Nanobody mutations at the Gar1 interface

The target is Gar1 from Fervidicoccus fontis, a protein of the H/ACA RNA-protein complex. Its site combines an N-terminal strand, a nearby loop and a neighbouring strand. All structures and binding outcomes here are computed, not measured.

Target sequence: MVKVLLKKLGVIEKVATNNLLLVKITDSKNIPNIGNRVLLPDFRGFGKVMDVIGNVNNPYAVIKPFKKEEDLSKYIGQVLLVDERTFTSRKKK

Starting nanobody: QVQLVESGGGLVQAGGSLRLSCAASGRTPNFYADGWFRQAPGKEREFVAVVSLDGGSIDYAHSVKGRFTISRDNAKNTVYLQMNSLKPEDTAVYYCAVQTRINDNYYELYWGQGTQVTVSS

Folding the sequences together gives this model.
């Protein structure tokens, strides 16, 4: 049996251009690495962190979904998670 | 502690049906979702189906919609995957997955060891 610890990244707040989503980061002290995979709360893979923007008190993650969809607005309000291991070291995959 | 016991895999002819079971034991007070994933040789593990206990949401991978059905028997604490109209491309190791919520910020994802499904033409 394999166990994976997942941490809340934040909530999708806005649809951005070029099939991107902005996630308000819940814990501004734990910024995700660029390239980190993000998941839905039901463990489905959702996309990747492309960038982190905003000021130190209100950071946002820029997320590119794995699947191109015509209407991303349906995801506004959706919680996204990241694998806790991806916050620790670039060498750990 | 959560333990997952998968069963129901095997060899089946194309067009046939198979039902997978995943029994969860142990206490999971903040249980959130059950699901199935699969991994074919040389491919990445892919999502198959999920059922959320919160609100009863169900979703499927596009490749299995209309053929596979996920369901849950709460009395037995068991999740099922009914696989109909099976195709050779459905051949894979199928993994049961359980997501539990620890608190507002942390979730735990548990994986079973998998059960082999082989669909012959």

Numbering is sequential along each chain, with no antibody scheme. Initially, the binder's CDR3 forms backbone hydrogen bonds with target Val2 to Lys8, while other binder residues surround target Pro41 to Arg44. Mutations are always in the binder, and each design is compared with the baseline, the best design so far.

Binder Tyr106 packs against target Leu5 and Lys7, and binder Leu109 against target Phe43. Is the Y106W, L109R design predicted to bind more strongly or weakly?

Result: Neither; it is about on par. Both new side chains add target Leu6 to their contacts, and arginine's long stem may stand in for leucine. The baseline stays.

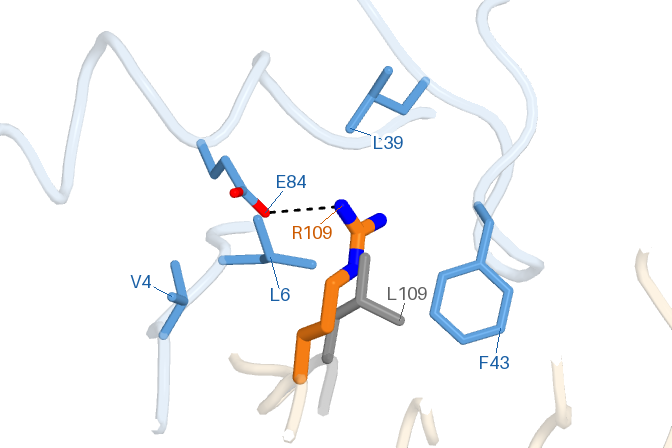
L109R near target Val4, Leu6 and Phe43, with the old side chain gray, the new one orange and the target blue. These views use one predicted model apiece and draw its polar contacts as dashes; the text goes by what most predictions agree on, which may be fewer bonds.

Binder Tyr107 rests on target Leu81, and binder Leu109 hydrogen-bonds to the backbone of target Val4. What is the expected outcome of Y107F with L109I?

Result: Probably diminished binding, with no reliable pose. Isoleucine's branch near the backbone might fit poorly, but neither mutation is isolated.

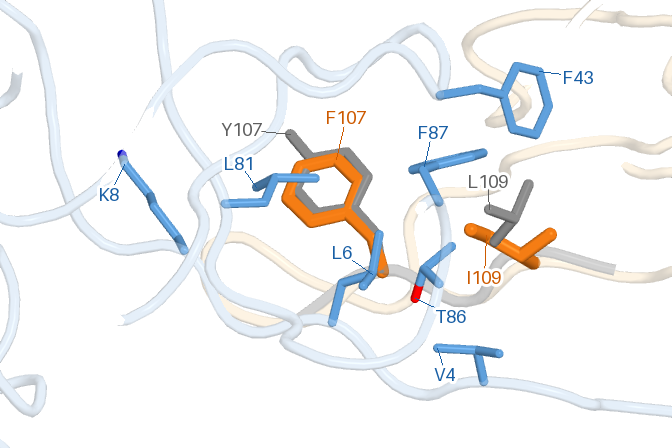
L109I and Y107F near target Val4, Leu6, Phe43 and Leu81.

Which way does predicted affinity move with Y107G and Y110K, replacing tyrosines that touch target Leu81 and target Met1 and Lys3, respectively?

Result: Sharply downward, and the placement is uncertain. Glycine offers no side chain for packing, and lysine may repel target Lys3.

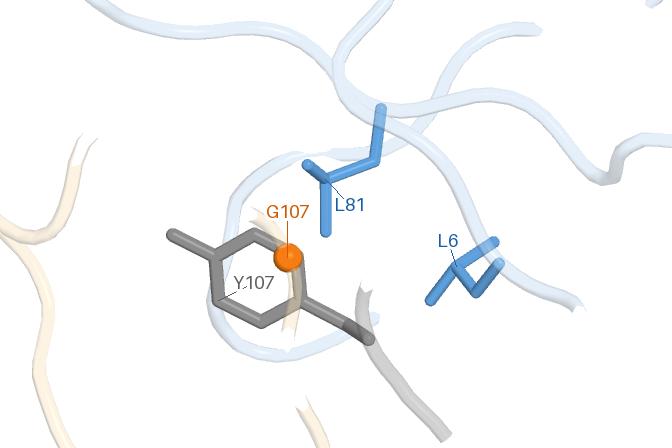
Y107G near target Leu6 and Leu81.

Binder Tyr107 covers target Leu81, and binder Glu108 forms a salt bridge with target Lys3. Do Y107L and E108D make a stronger or weaker predicted binder?

Result: Much weaker, without a dependable pose. Aspartate keeps the charge but may be too short for the bridge.

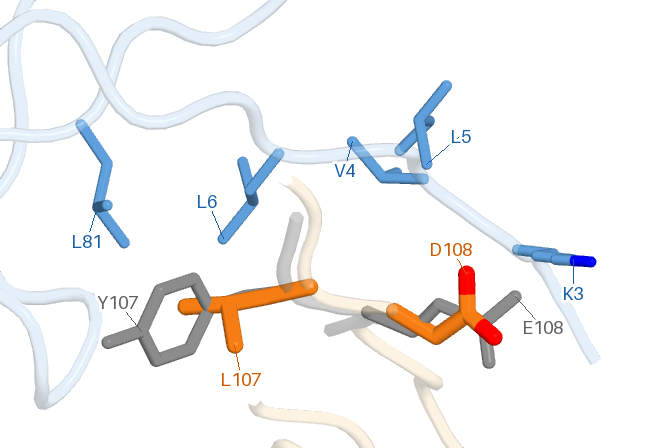
Y107L and E108D near target Lys3, Leu6 and Leu81.

Binder Asn105 and Tyr107 pair with the backbone of target Lys8 and Leu6. What outcome is expected from N105I with Y107F?

Result: Probably unchanged binding, so the baseline stands. Both hydrogen bonds persist, and Ile105 adds packing against target Lys7. Phe107 still touches target Leu81, suggesting the hydroxyl is dispensable.

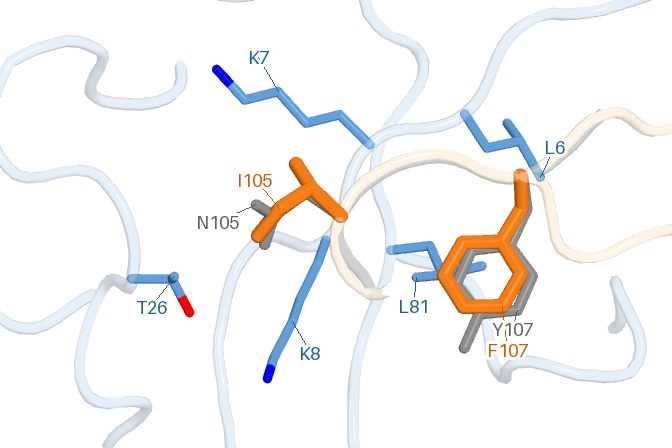
Y107F and N105I near target Leu6, Lys7, Lys8 and Leu81.

Binder Tyr32 touches target Pro41, and binder Glu108 pairs with target Lys3. Where do Y32S and E108S take predicted affinity?

Result: Downward, with no trustworthy pose. Losing the ring, the charge or both could explain it.

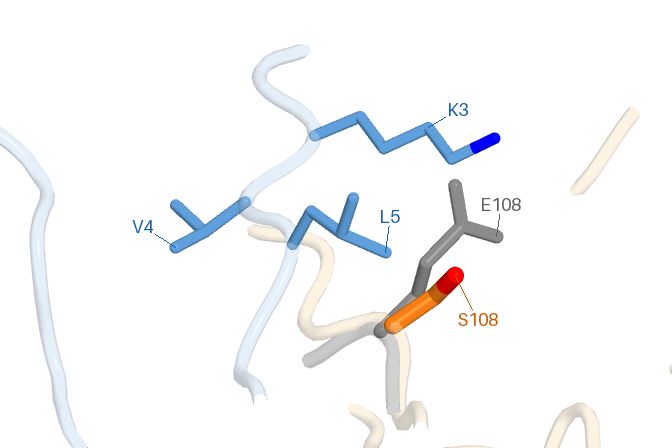
E108S near target Lys3, Val4 and Leu5.

Binder Ala97 and Leu109 contact target Phe43, while binder Tyr106 lies on target Leu5 and Lys7. Is the A97N, Y106I, L109E design predicted to be stronger or weaker?

Result: Far weaker, and its position is unresolved. Burying a new amide and a negative charge beside Phe43 may be costly, as may losing the tyrosine.

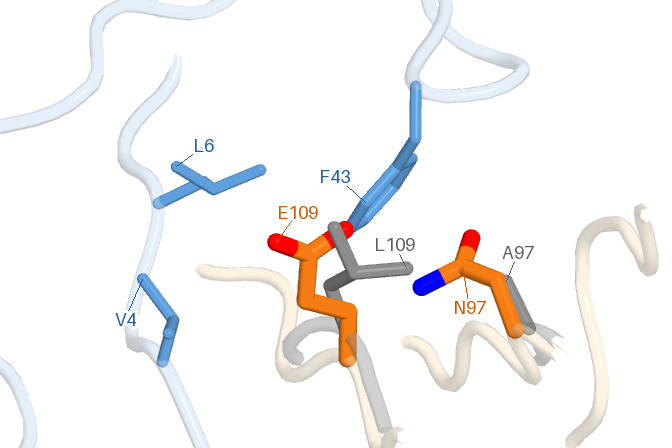
L109E and A97N near target Val4, Leu6 and Phe43.

Binder Asn105 meets target Lys8 through the backbone, and binder Tyr107 packs against target Leu81. What is expected of N105L with Y107L?

Result: Probably improved binding, and both mutations enter the baseline. Leu105 adds contact with target Thr26, a possible source of the gain, while Leu107 keeps the tyrosine's contacts. This also casts suspicion on E108D in the earlier Y107L pair.

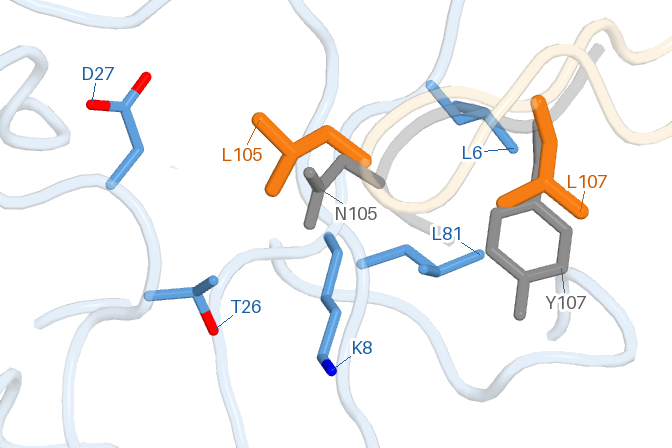
Y107L and N105L near target Leu6, Lys8, Thr26 and Leu81.

Binder Asp34 has no steady contact, Tyr106 now touches target Leu5, Lys7 and Glu84, and Leu109 touches target Leu6 and Phe43. Which way does predicted affinity go with D34E, Y106N and L109F?

Result: Steeply downward, with no firm pose. Losing the ring at 106 is one plausible cause.

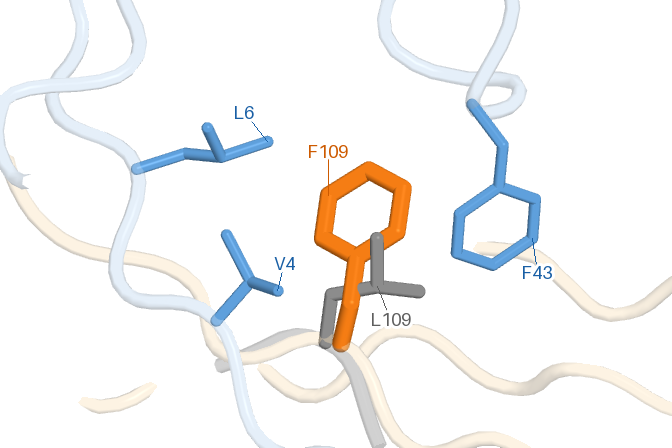
L109F near target Val4, Leu6 and Phe43.

Binder Gly35 lacks a steady contact, Asp104 grazes target Lys8, and Tyr106 covers target Leu5 and Lys7. Do G35N, D104S and Y106L strengthen or weaken predicted binding?

Result: They weaken it greatly, leaving the pose uncertain. Leucine may not replace a flat ring, though the other mutations could contribute.

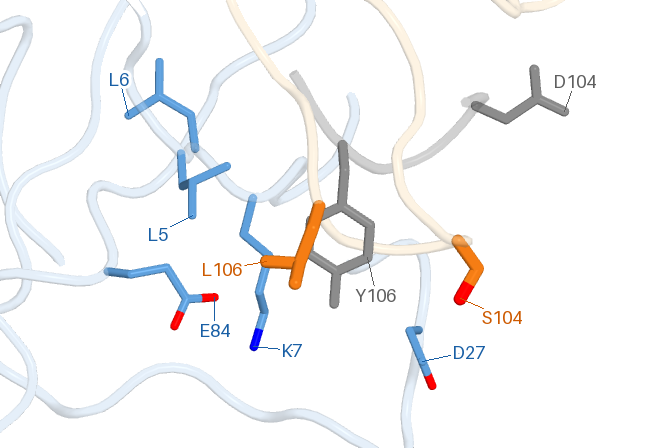
Y106L and D104S near target Leu5, Lys7, Asp27 and Glu84.

Binder Asp34 makes no lasting contact, while Leu109 sits against target Leu6 and Phe43. What outcome is expected from D34S with L109Q?

Result: Probably diminished binding. Gln109 keeps leucine's contacts and Ser34 brushes target Phe43, so the contacts do not explain the decline.

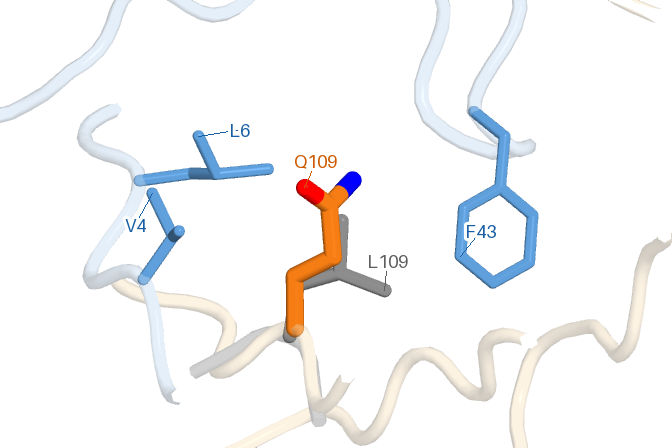
L109Q near target Val4, Leu6 and Phe43.

Binder Asp104 skims target Lys8, Leu105 touches target Thr26, and Tyr106 lies over target Leu5 and Lys7. How does predicted affinity move with D104N, L105F and Y106N?

Result: Far downward, with no credible placement. Lost charge, added bulk and the missing tyrosine are all possible causes.

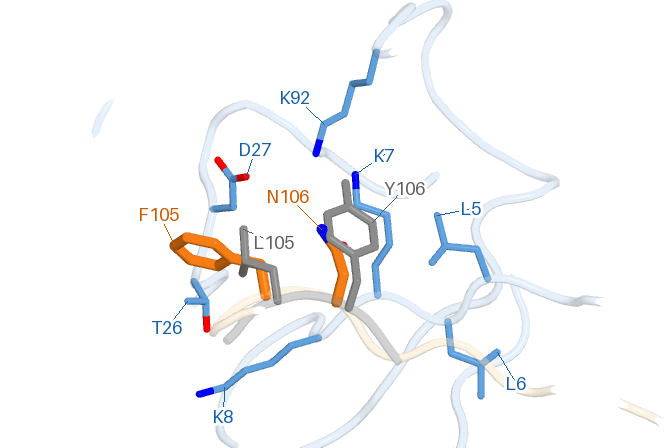
L105F and Y106N near target Leu5, Lys7, Lys8 and Thr26.

Binder Tyr106 contacts target Leu5, Lys7 and Glu84, and binder Leu109 contacts target Leu6 and Phe43. Is the Y106E, L109F design a stronger or weaker predicted binder?

Result: Weaker. Phe109 adds packing against target Val4, but Glu106 loses Leu5 and sits near the like charge of Glu84, which probably repels it.

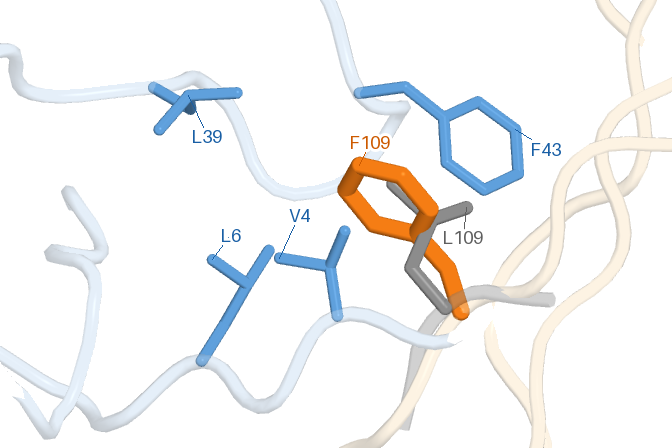
L109F near target Val4, Leu6, Leu39 and Phe43.

Binder Asp104 lightly touches target Lys8, and binder Leu107 rests on target Leu81. What is the expected outcome of D104L with L107W?

Result: Probably reduced binding, although Trp107 additionally reaches target Lys8 and Val79. Leu104 still only grazes Lys8, so losing the nearby negative charge may matter.

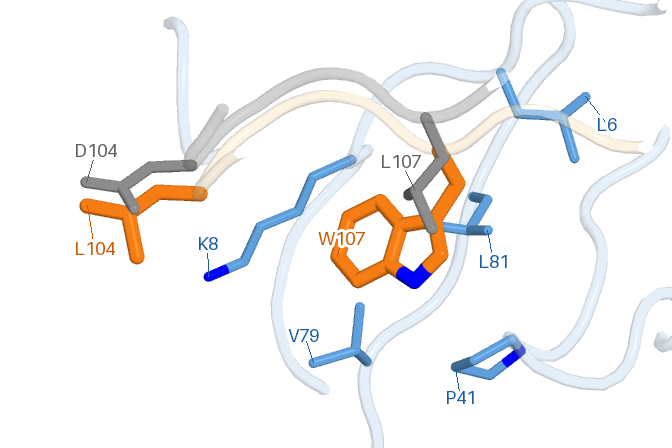
L107W and D104L near target Lys8, Val79 and Leu81.

Binder Ala33 touches target Asp42, Val98 has no steady contact, and Leu107 touches target Leu81. Where do A33F, V98I and L107F move predicted affinity?

Result: Upward, and all three join the baseline. Phe33 spans target Pro41, Asp42 and Phe43, plausibly helping. Ile98 stays out of steady contact, Phe107 keeps leucine's partners, and binder Leu105 loses target Thr26.

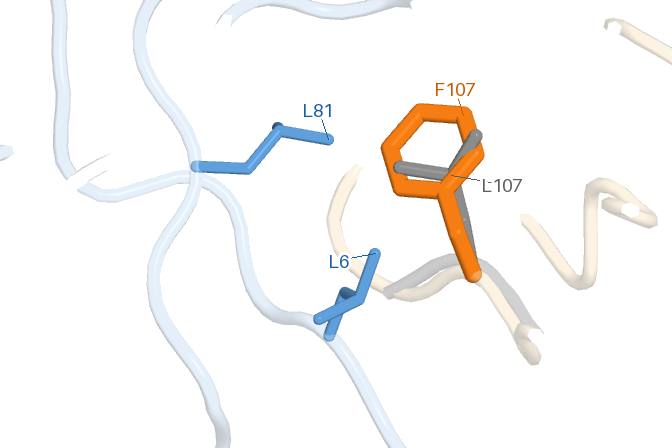
L107F near target Leu6 and Leu81.

Binder Gly35 and Ile102 only brush target Phe43 and Leu5, respectively. Do G35Y and I102L give stronger or weaker predicted binding?

Result: Much weaker, with no reliable pose. As with G35N, there may be no room for a large side chain at 35.

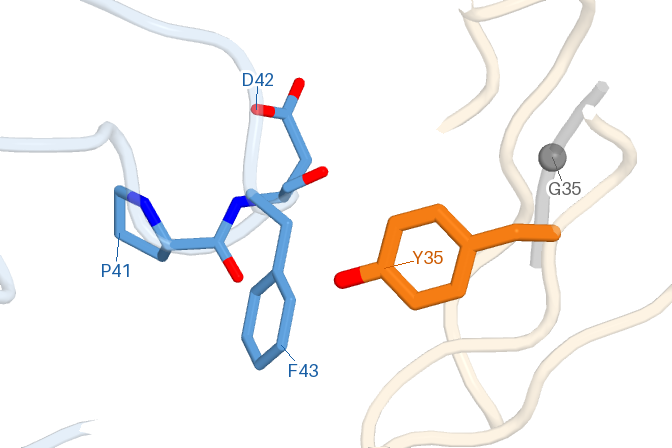
G35Y near target Pro41, Asp42 and Phe43.

Binder Gln99 hydrogen-bonds to the backbone of target Pro41 and touches target Phe43, while binder Leu109 contacts target Leu6 and Phe43. What is expected of Q99L with L109Q?

Result: Probably improved binding, and both mutations are carried forward. Leu99 trades the hydrogen bond for packing against target Pro41, Phe43 and Leu81, which likely suits this nonpolar patch. Gln109 keeps leucine's contacts, and binder Leu105 now meets target Thr26 and Asp27.

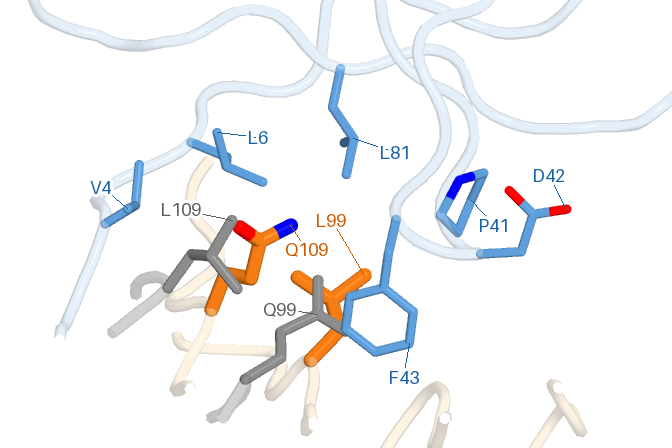
L109Q and Q99L near target Leu6, Pro41, Phe43 and Leu81.

Binder Leu99 sits among target Pro41, Phe43 and Leu81, while binder Asp34 and Asp104 graze target Phe43 and Lys8, respectively. Which way does predicted affinity move with D34L, L99T and D104I?

Result: Sharply downward. Thr99 restores the hydrogen bond to Pro41 but loses packing against it and Leu81, possibly a poor trade. Leu34 and Ile104 remain marginal contacts, and their share is unknown.

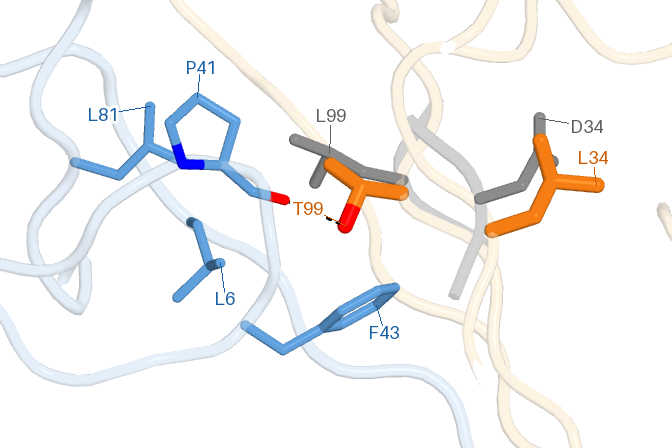
L99T and D34L near target Pro41, Phe43 and Leu81.

The best design carries A33F, V98I, Q99L, N105L, Y107F and L109Q. It is predicted to bind far better than the start, with a confidently modelled interface.

Final nanobody: QVQLVESGGGLVQAGGSLRLSCAASGRTPNFYFDGWFRQAPGKEREFVAVVSLDGGSIDYAHSVKGRFTISRDNAKNTVYLQMNSLKPEDTAVYYCAILTRINDLYFEQYWGQGTQVTVSS

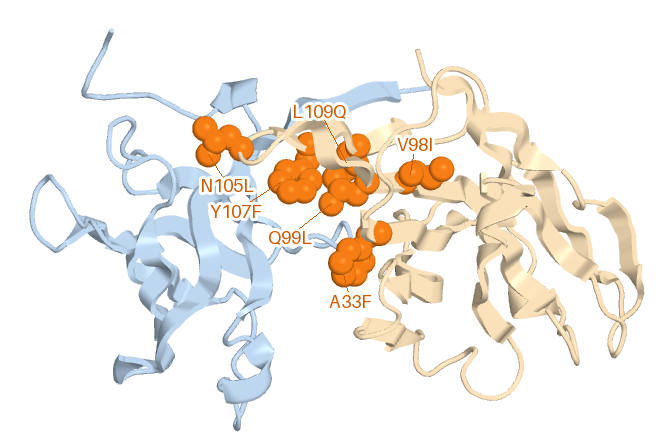
The final complex, with the target pale blue, the binder pale orange and the mutated side chains as orange spheres.

The predictions favor a binder that pairs with the target's N-terminal strand through the backbone of positions 105, 107, 109 and 111, and covers target Pro41, Phe43 and Leu81 with nonpolar groups such as Phe33, Leu99 and phenylalanine or leucine at 107. They also favor leucine at 105, an aromatic at 106, and the salt bridges from binder Glu108 and Asp59 to target Lys3 and Arg44. Position 109 can accommodate leucine, glutamine or arginine.

Changes to avoid include shortening Glu108, removing the ring at 106, enlarging Gly35 and replacing Asp34 or Asp104. Each appears only in designs predicted to bind worse, though always alongside other mutations, so no single cause is established.